Side-chain requirements for a minibinder against a PilZ domain protein

A binder for this PilZ domain-containing protein from Gammaproteobacteria faces a mixed surface of strands and loops, where nonpolar side chains lie among arginines and exposed backbone groups. It has to cover the former while leaving the latter paired or solvated. All structures and binding effects described here are computational predictions that only experiments could confirm.

Target sequence: MYPEQKVENRYFPRIRLSMKVDLIRRGQNIGSAVTQDLSLGGMALELEKPNLIPNDIVLLEVWIHGVVQTLRGFVIYTVKNKSGIMLIGMSKEATRAYFNFLRDMNIPLRMVLDKASH

Starting binder, 94 residues: DALEKAVKLVKKILKAIVKELNEDDDDDTFIFYIEGDDDEFKIIVYFDKDDDEYTVKIIFLYDKDDKKIFKKFKKKLKKYAKELGGKIEVEKED

Predicted complex (target, then binder):
């Protein structure tokens, strides 16, 4: 069974959008990646180098409307230069910025945001 | 089994979170989403650490078997949350 064929965090629609992501681990920039797709719950990354280890937490710096937002990701898998990332939360500000950004990309967020905010 | 896969994944994520919190800052909030195979269930897991107390909150957005998966999931994670020194709260989508 291939990692990309396993069901992961796909409750949210995924959009194909290429964004540069800087990868931070233990306070150090360990390289960059480009998103292949993203959703409220995760990202598929094409890594500059295969430096993400499954089951680790990595910080993801993304630029949203000219402001860097720091997201936290759990590495589900890494195969060659591709990684599946589950987003595991961020500050309330980063969460709102990321969710609003995806909403502006026409992702239907209404029902899930209501459940998550309660 | 989709339930067992989801429980294992939640435990892996919670272990990683606890490890991260033990290395530096204590208080934090983590939120993640899990979907069961073939749309059997959809959940949001909310982890909160406040002072020395961990709280795991599980919100079921969808449960194919009319609350049966929810009940099994709750039982399997309740013991684990207590081992972390916390408590678990589980809610269902109405």
């Amino acid at each position: 069974m291939y990692p990309e064929q396993k069901v992961e965090n796909r409750y949210f629609p995924r959009i194909r959008l290429s964004m540069k992501v800087d990868l931070i681990r233990r306070g150090q920039n360990i390289g960059s990646a480009v998103t292949q797709d993203l959703s409220l719950g995760g990202m598929a990354l094409e890594l500059e180098k295969p430096n993400l280890i499954p089951n680790d937490i990595v910080l993801l710096e993304v630029w949203i409307h000219g402001v860097v937002q720091t997201l936290r990701g759990f590495v589900i898998y890494t195969v060659k230069n591709k990684s599946g990332i589950m987003l595991i939360g961020m500050s309330k500000e980063a969460t709102r910025a990321y969710f609003n950004f995806l909403r502006d990309m026409n992702i239907p967020l209404r029902m899930v945001l209501d459940k998550a905010s309660h | 089994d989709a339930l067992e896969k989801a429980v294992k994944l939640v435990k892996k994520i919670l272990k990683a979170i606890v490890k991260e919190l033990n290395e530096d800052d204590d208080d934090d909030t983590f939120i993640f989403y899990i979907e069961g195979d073939d749309d059997e269930f959809k959940i949001i897991v909310y982890f909160d650490k406040d002072d020395d107390e961990y709280t795991v909150k599980i919100i079921f957005l969808y449960d194919k078997d009319d609350k049966k998966i929810f009940k099994k999931f709750k039982k399997k994670l309740k013991k684990y949350a207590k081992e972390l020194g916390g408590k678990i709260e589980v809610e269902k989508e109405d």

In the starting model, the binder's first helix lays Leu9, Ile13 and Ala16 across target Met86, Phe74 and Ile57. Its first strand adds Phe30, Phe32 and Tyr33, along with backbone hydrogen bonds, while binder Glu23 and Asp28 pair with target Arg26 and Arg72. Each mutant is made from, and compared with, the current lead, initially this design.

I34K/D94N ranks far worse and yields no reliable binding pose. Binder Ile34, in the first strand, originally grazes target Met86, whereas the terminal Asp94 makes no lasting contact. A charge beside that nonpolar methionine may be costly, although this pair alone cannot separate the mutations.

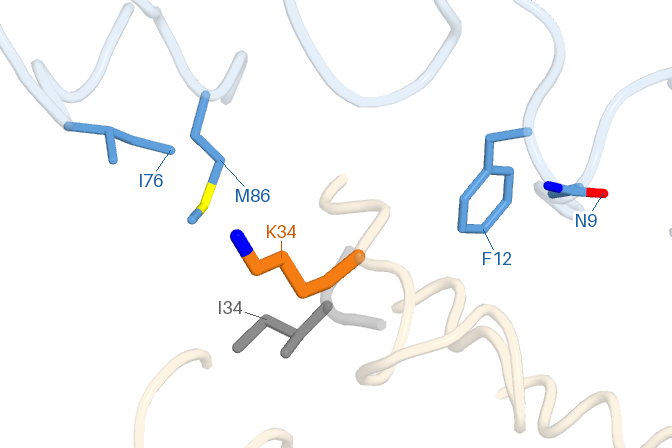
I34K, with the old side chain in gray, the new one in orange, and target Asn9, Phe12, Ile76 and Met86 in blue. Only one of the repeated predictions is pictured each time, with dashes for its possible hydrogen bonds; the text goes by what most predictions agree on, which may be fewer bonds.

With L9N, the modelled interaction gets much weaker. Leu9 of the binder helix rests against target Met86, and with asparagine there the binder cannot be placed with confidence. The two side chains are similar in size, which points to polarity as the problem.

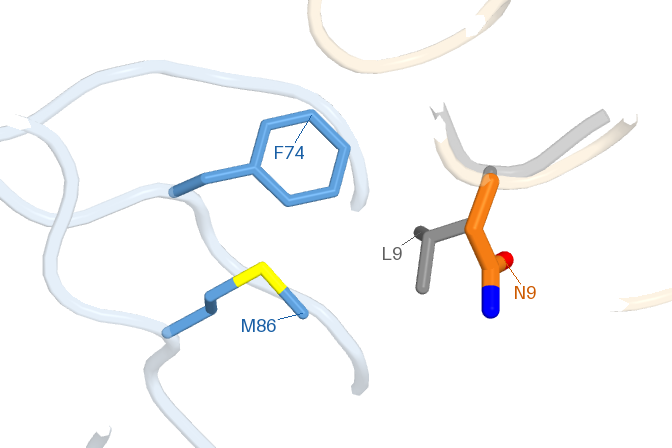
L9N beside target Phe74 and Met86.

K5W/E35M is inferior by the score. On the helix, Trp5 reaches target Pro3 and Val7, where Lys5 had no stable partner. On the first strand, Met35 trades the glutamate's hydrogen bond to the target Tyr11 backbone for packing against that residue. Binder Thr29 also loses its backbone hydrogen bond to target Arg72, so the added nonpolar contact apparently fails to repay the polar losses.

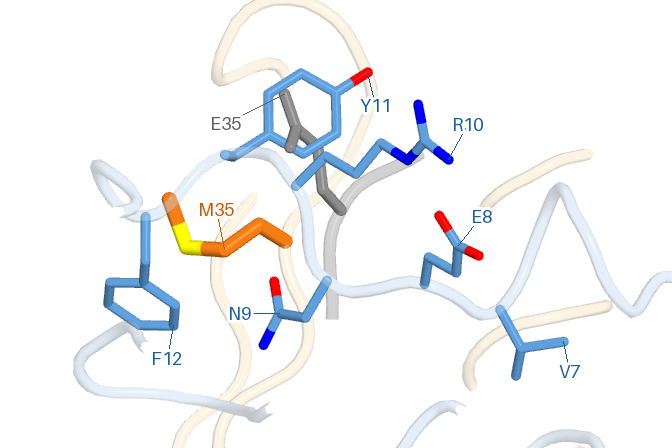
E35M alongside the target segment from Val7 to Phe12.

K12R improves the modelled interface and becomes the current lead. Lys12 on the helix only brushes target Asn55 and Phe74, but Arg12 hydrogen-bonds to Asn55 and the Ile76 backbone while lying against Phe74. Its flat guanidinium group, with several donors, plausibly suits an aromatic ring flanked by acceptors. The pose also shifts, and binder Lys19 no longer sits near the like-charged target Arg26.

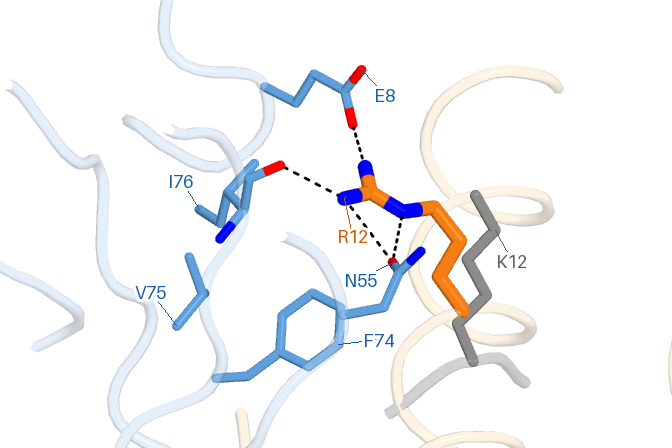
K12R with target Asn55, Phe74, Val75 and Ile76.

R12G makes the modelled interaction far weaker. No dependable pose remains once glycine removes the side chain that engaged target Asn55, Phe74 and Ile76. Glycine's flexibility may also destabilize the helix.

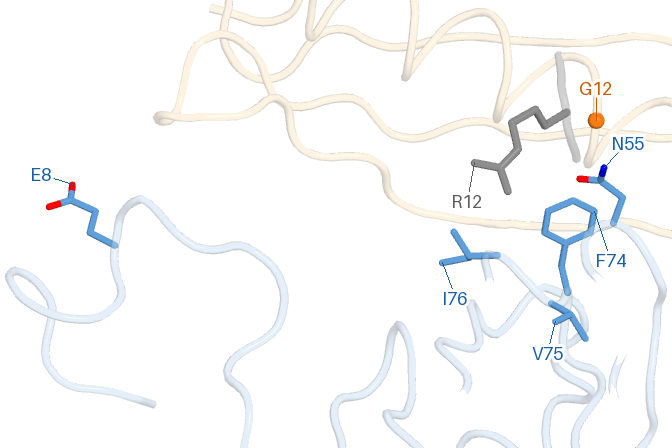
R12G near target Asn55, Phe74 and Ile76.

D94N alone ranks about the same and is not retained. Neither residue at the binder's terminus holds a target contact, although the pose moves. This suggests that I34K caused the earlier loss in I34K/D94N.

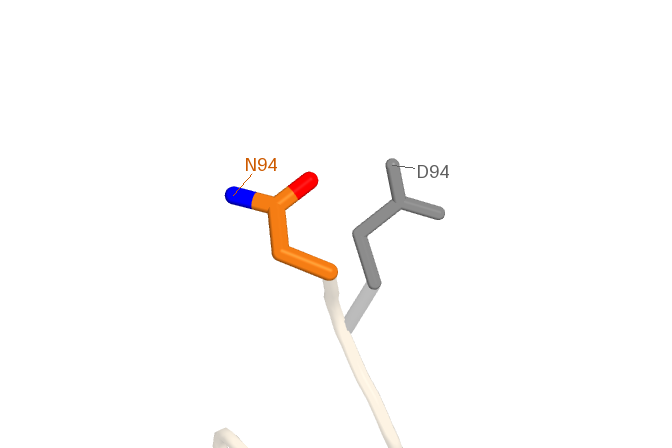
D94N, with the old binder superimposed on the new pose and no target residue near enough to draw.

The modelled interface deteriorates sharply with L9K/F30S, leaving no well-defined pose. In the current lead, helix residue Leu9 lightly touches target Phe74 and Met86, and strand residue Phe30 lies against target Arg72 and Ile88. The new charge near a nonpolar patch, the missing ring, or both could be responsible.

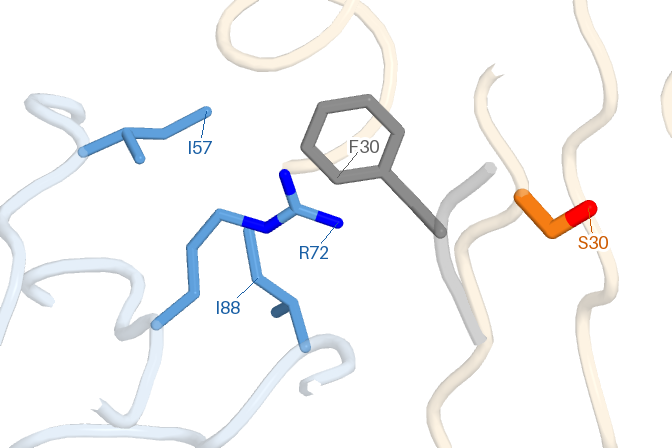
F30S, superimposed on the earlier pose, with target Ile57, Arg72 and Ile88.

E35A is superior by the score and joins K12R in the current lead. Binder Glu35 by now only skims target Tyr11 and Phe12, whereas Ala35 fits against Arg10 and Tyr11. In the shifted pose, binder Tyr33 and Ile44 also meet target Tyr11. A small, uncharged residue seems to let this target loop settle closer to the binder's sheet.

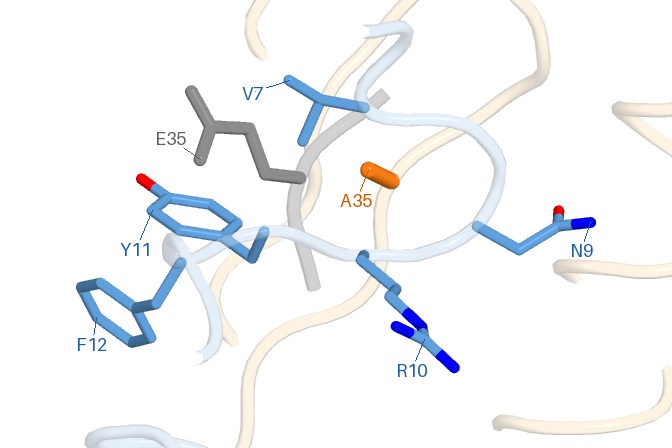
E35A facing target Arg10, Tyr11 and Phe12.

F30Y/I31T leaves the modelled interaction essentially unchanged and is not carried forward. Binder Tyr30 keeps the ring contacts with target Arg72 and Ile88, and Thr31 keeps the backbone hydrogen bonds to target Ile88 and Gly89. Those bonds require no particular side chain, and threonine, branched like isoleucine, suits a strand.

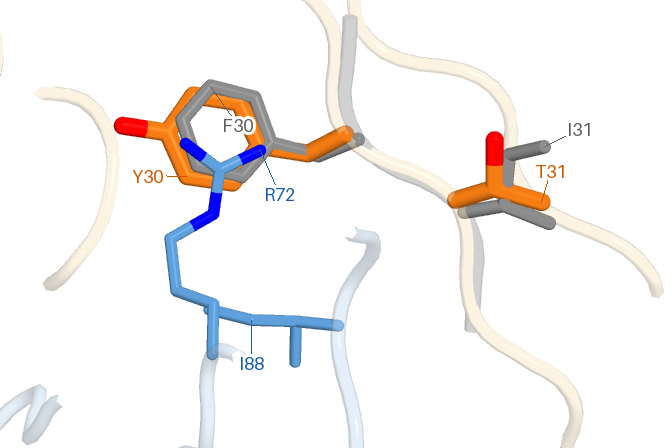
F30Y/I31T with target Arg72 and Ile88.

R12M/F32Y ranks far worse, and its pose is unresolved. Methionine cannot reproduce the hydrogen bonds from binder Arg12 to target Asn55 and Ile76, while tyrosine adds a hydroxyl to the first-strand ring that covers target Met86 and Ile88. Either change could contribute.

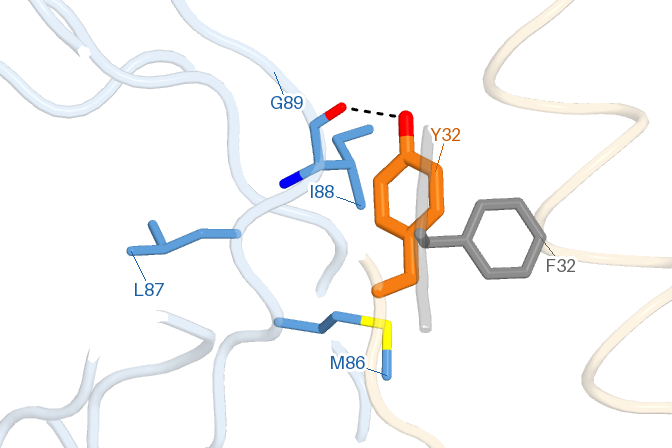
F32Y beside target Met86, Leu87, Ile88 and Gly89.

I13L/I31T is greatly inferior by the score. Helix residue 13 keeps target Phe74 but exchanges Met86 for Ile88, while binder Leu9 takes up Met86. Binder Thr31 loses the backbone pairing and scarcely reaches target Ile88, and the links from binder Glu23 to target Arg26 and from binder Thr29 to target Arg72 disappear. Because I31T was tolerated alongside F30Y, leucine's different shape is the likelier cause, though it is not tested alone.

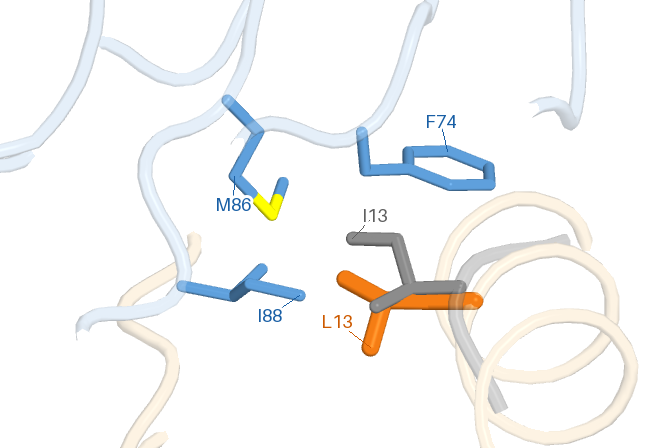
I13L, with the old binder superimposed on the new pose, near target Phe74, Met86 and Ile88.

With D39L/K42Y, the modelled interface deteriorates severely. Binder loop position 39 has no lasting contact in either form. In the second strand, Lys42 leans on target Tyr11, but Tyr42 merely grazes target Val112, which binder Tyr33 now also contacts. The displaced binder loses both the Ile44 contact with target Tyr11 and the Ile31 backbone bond to target Ile88. A rigid ring may fit poorly where lysine's flexible chain lay.

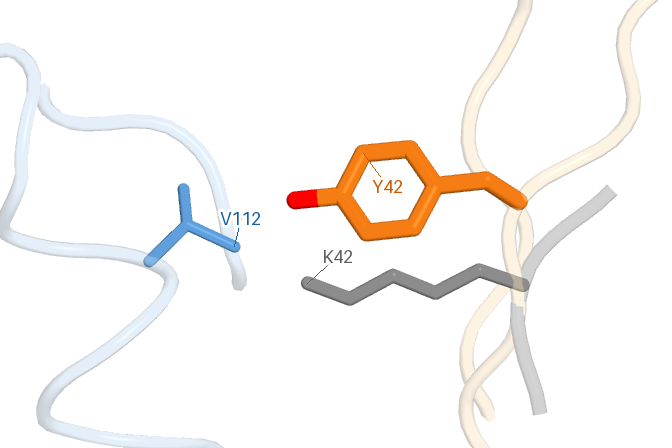
K42Y and target Val112, with the old binder superimposed on the new pose.

The modelled interaction gets weaker with A35W. Binder Trp35 contacts target Tyr11 and Phe12, in place of alanine's Arg10 and Tyr11. Together with the glutamate and methionine results, this suggests that bulk is unhelpful beside this loop.

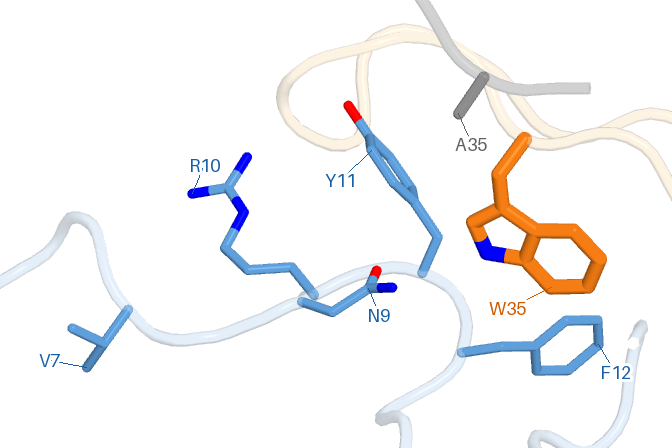
A35W facing target Arg10, Tyr11 and Phe12.

D38G/D39R ranks worse. It removes a likely repulsion between binder Asp38 and target Glu8, but neither new loop residue engages the target. The pose shifts and binder Thr29 loses its bond to target Arg72, for reasons the local contacts do not explain.

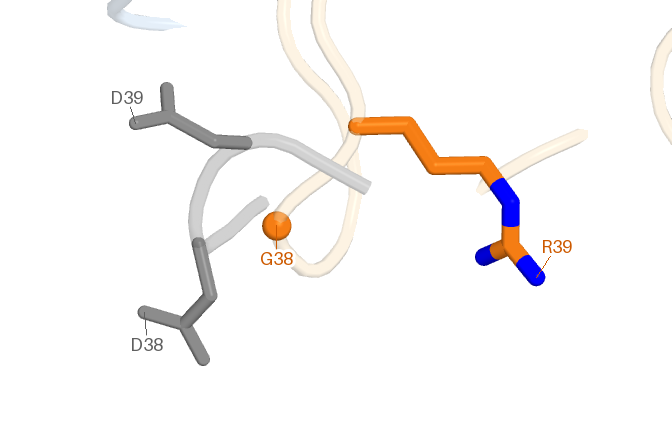
D38G/D39R, with the old binder superimposed on the new pose and no target residue within drawing range.

With I13V/T55N, the modelled interface improves, and both mutations enter the current lead. Binder Val13 retains target Phe74 and Met86, and binder Leu9 now sits against Met86 as well. Binder position 55, in the third strand, has no persistent target contact before or after. Valine keeps isoleucine's branching with one carbon fewer and may seat the helix more snugly, but neither mutation is isolated.

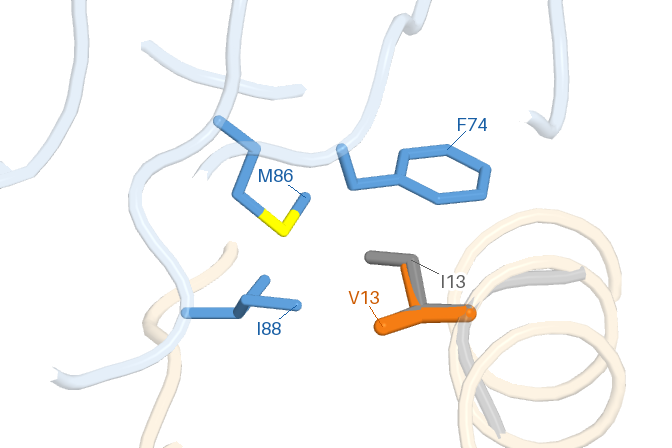
I13V with target Phe74, Met86 and Ile88.

F32Y alone makes the modelled interaction far weaker. The ring still covers target Met86 and Ile88, and binder Ile17 gains contact with Ile88. However, binder Thr29 and Ile31 lose their backbone bonds to target Arg72 and Ile88, and binder Tyr33 leaves target Tyr11. Accommodating a hydroxyl in this nonpolar site probably disturbs the strand, which could also account for the R12M/F32Y result.

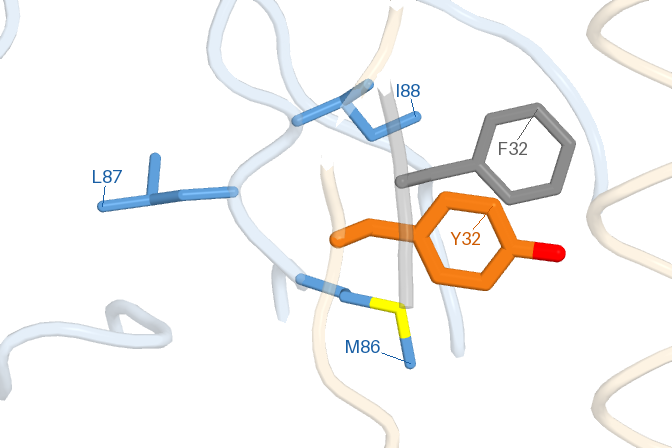
F32Y against target Met86, Leu87 and Ile88.

The best design overall is K12R/I13V/E35A/T55N, which ranks far better than the start and has a confidently predicted interface.

Final sequence: DALEKAVKLVKRVLKAIVKELNEDDDDDTFIFYIAGDDDEFKIIVYFDKDDDEYNVKIIFLYDKDDKKIFKKFKKKLKKYAKELGGKIEVEKED

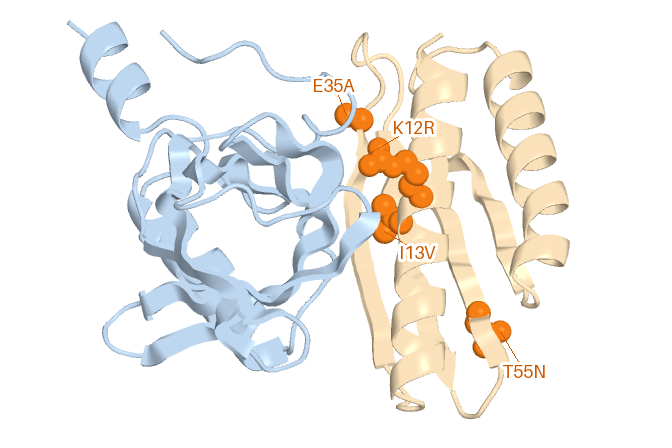
The final complex, with the target in pale blue, the binder in pale orange and the side chains that differ from the start as orange spheres.

The predictions favor a closely fitted nonpolar face over target Ile57, Phe74, Met86 and Ile88, supplied by binder Leu9, Val13, Ala16, Phe30, Phe32 and Ile34. Binder position 32 calls for phenylalanine over tyrosine, position 30 appears to accept either, and position 13 seems to prefer a β-branched residue. Arginine is favored at binder position 12, where it links target Asn55, Phe74 and Ile76. Alanine is favored at 35, where it joins binder Tyr33, Lys42 and Ile44 around target Tyr11.

Around this core, the favored design keeps the backbone hydrogen bonds of binder Thr29 and Ile31, and sets acidic Glu20, Glu23 and Asp28 against target Arg25, Arg26 and Arg72. The models argue against polar or charged groups on the nonpolar face, loss of the arginine at binder position 12, large rings beside target Tyr11, and new contacts gained at the expense of the first strand's backbone bonds.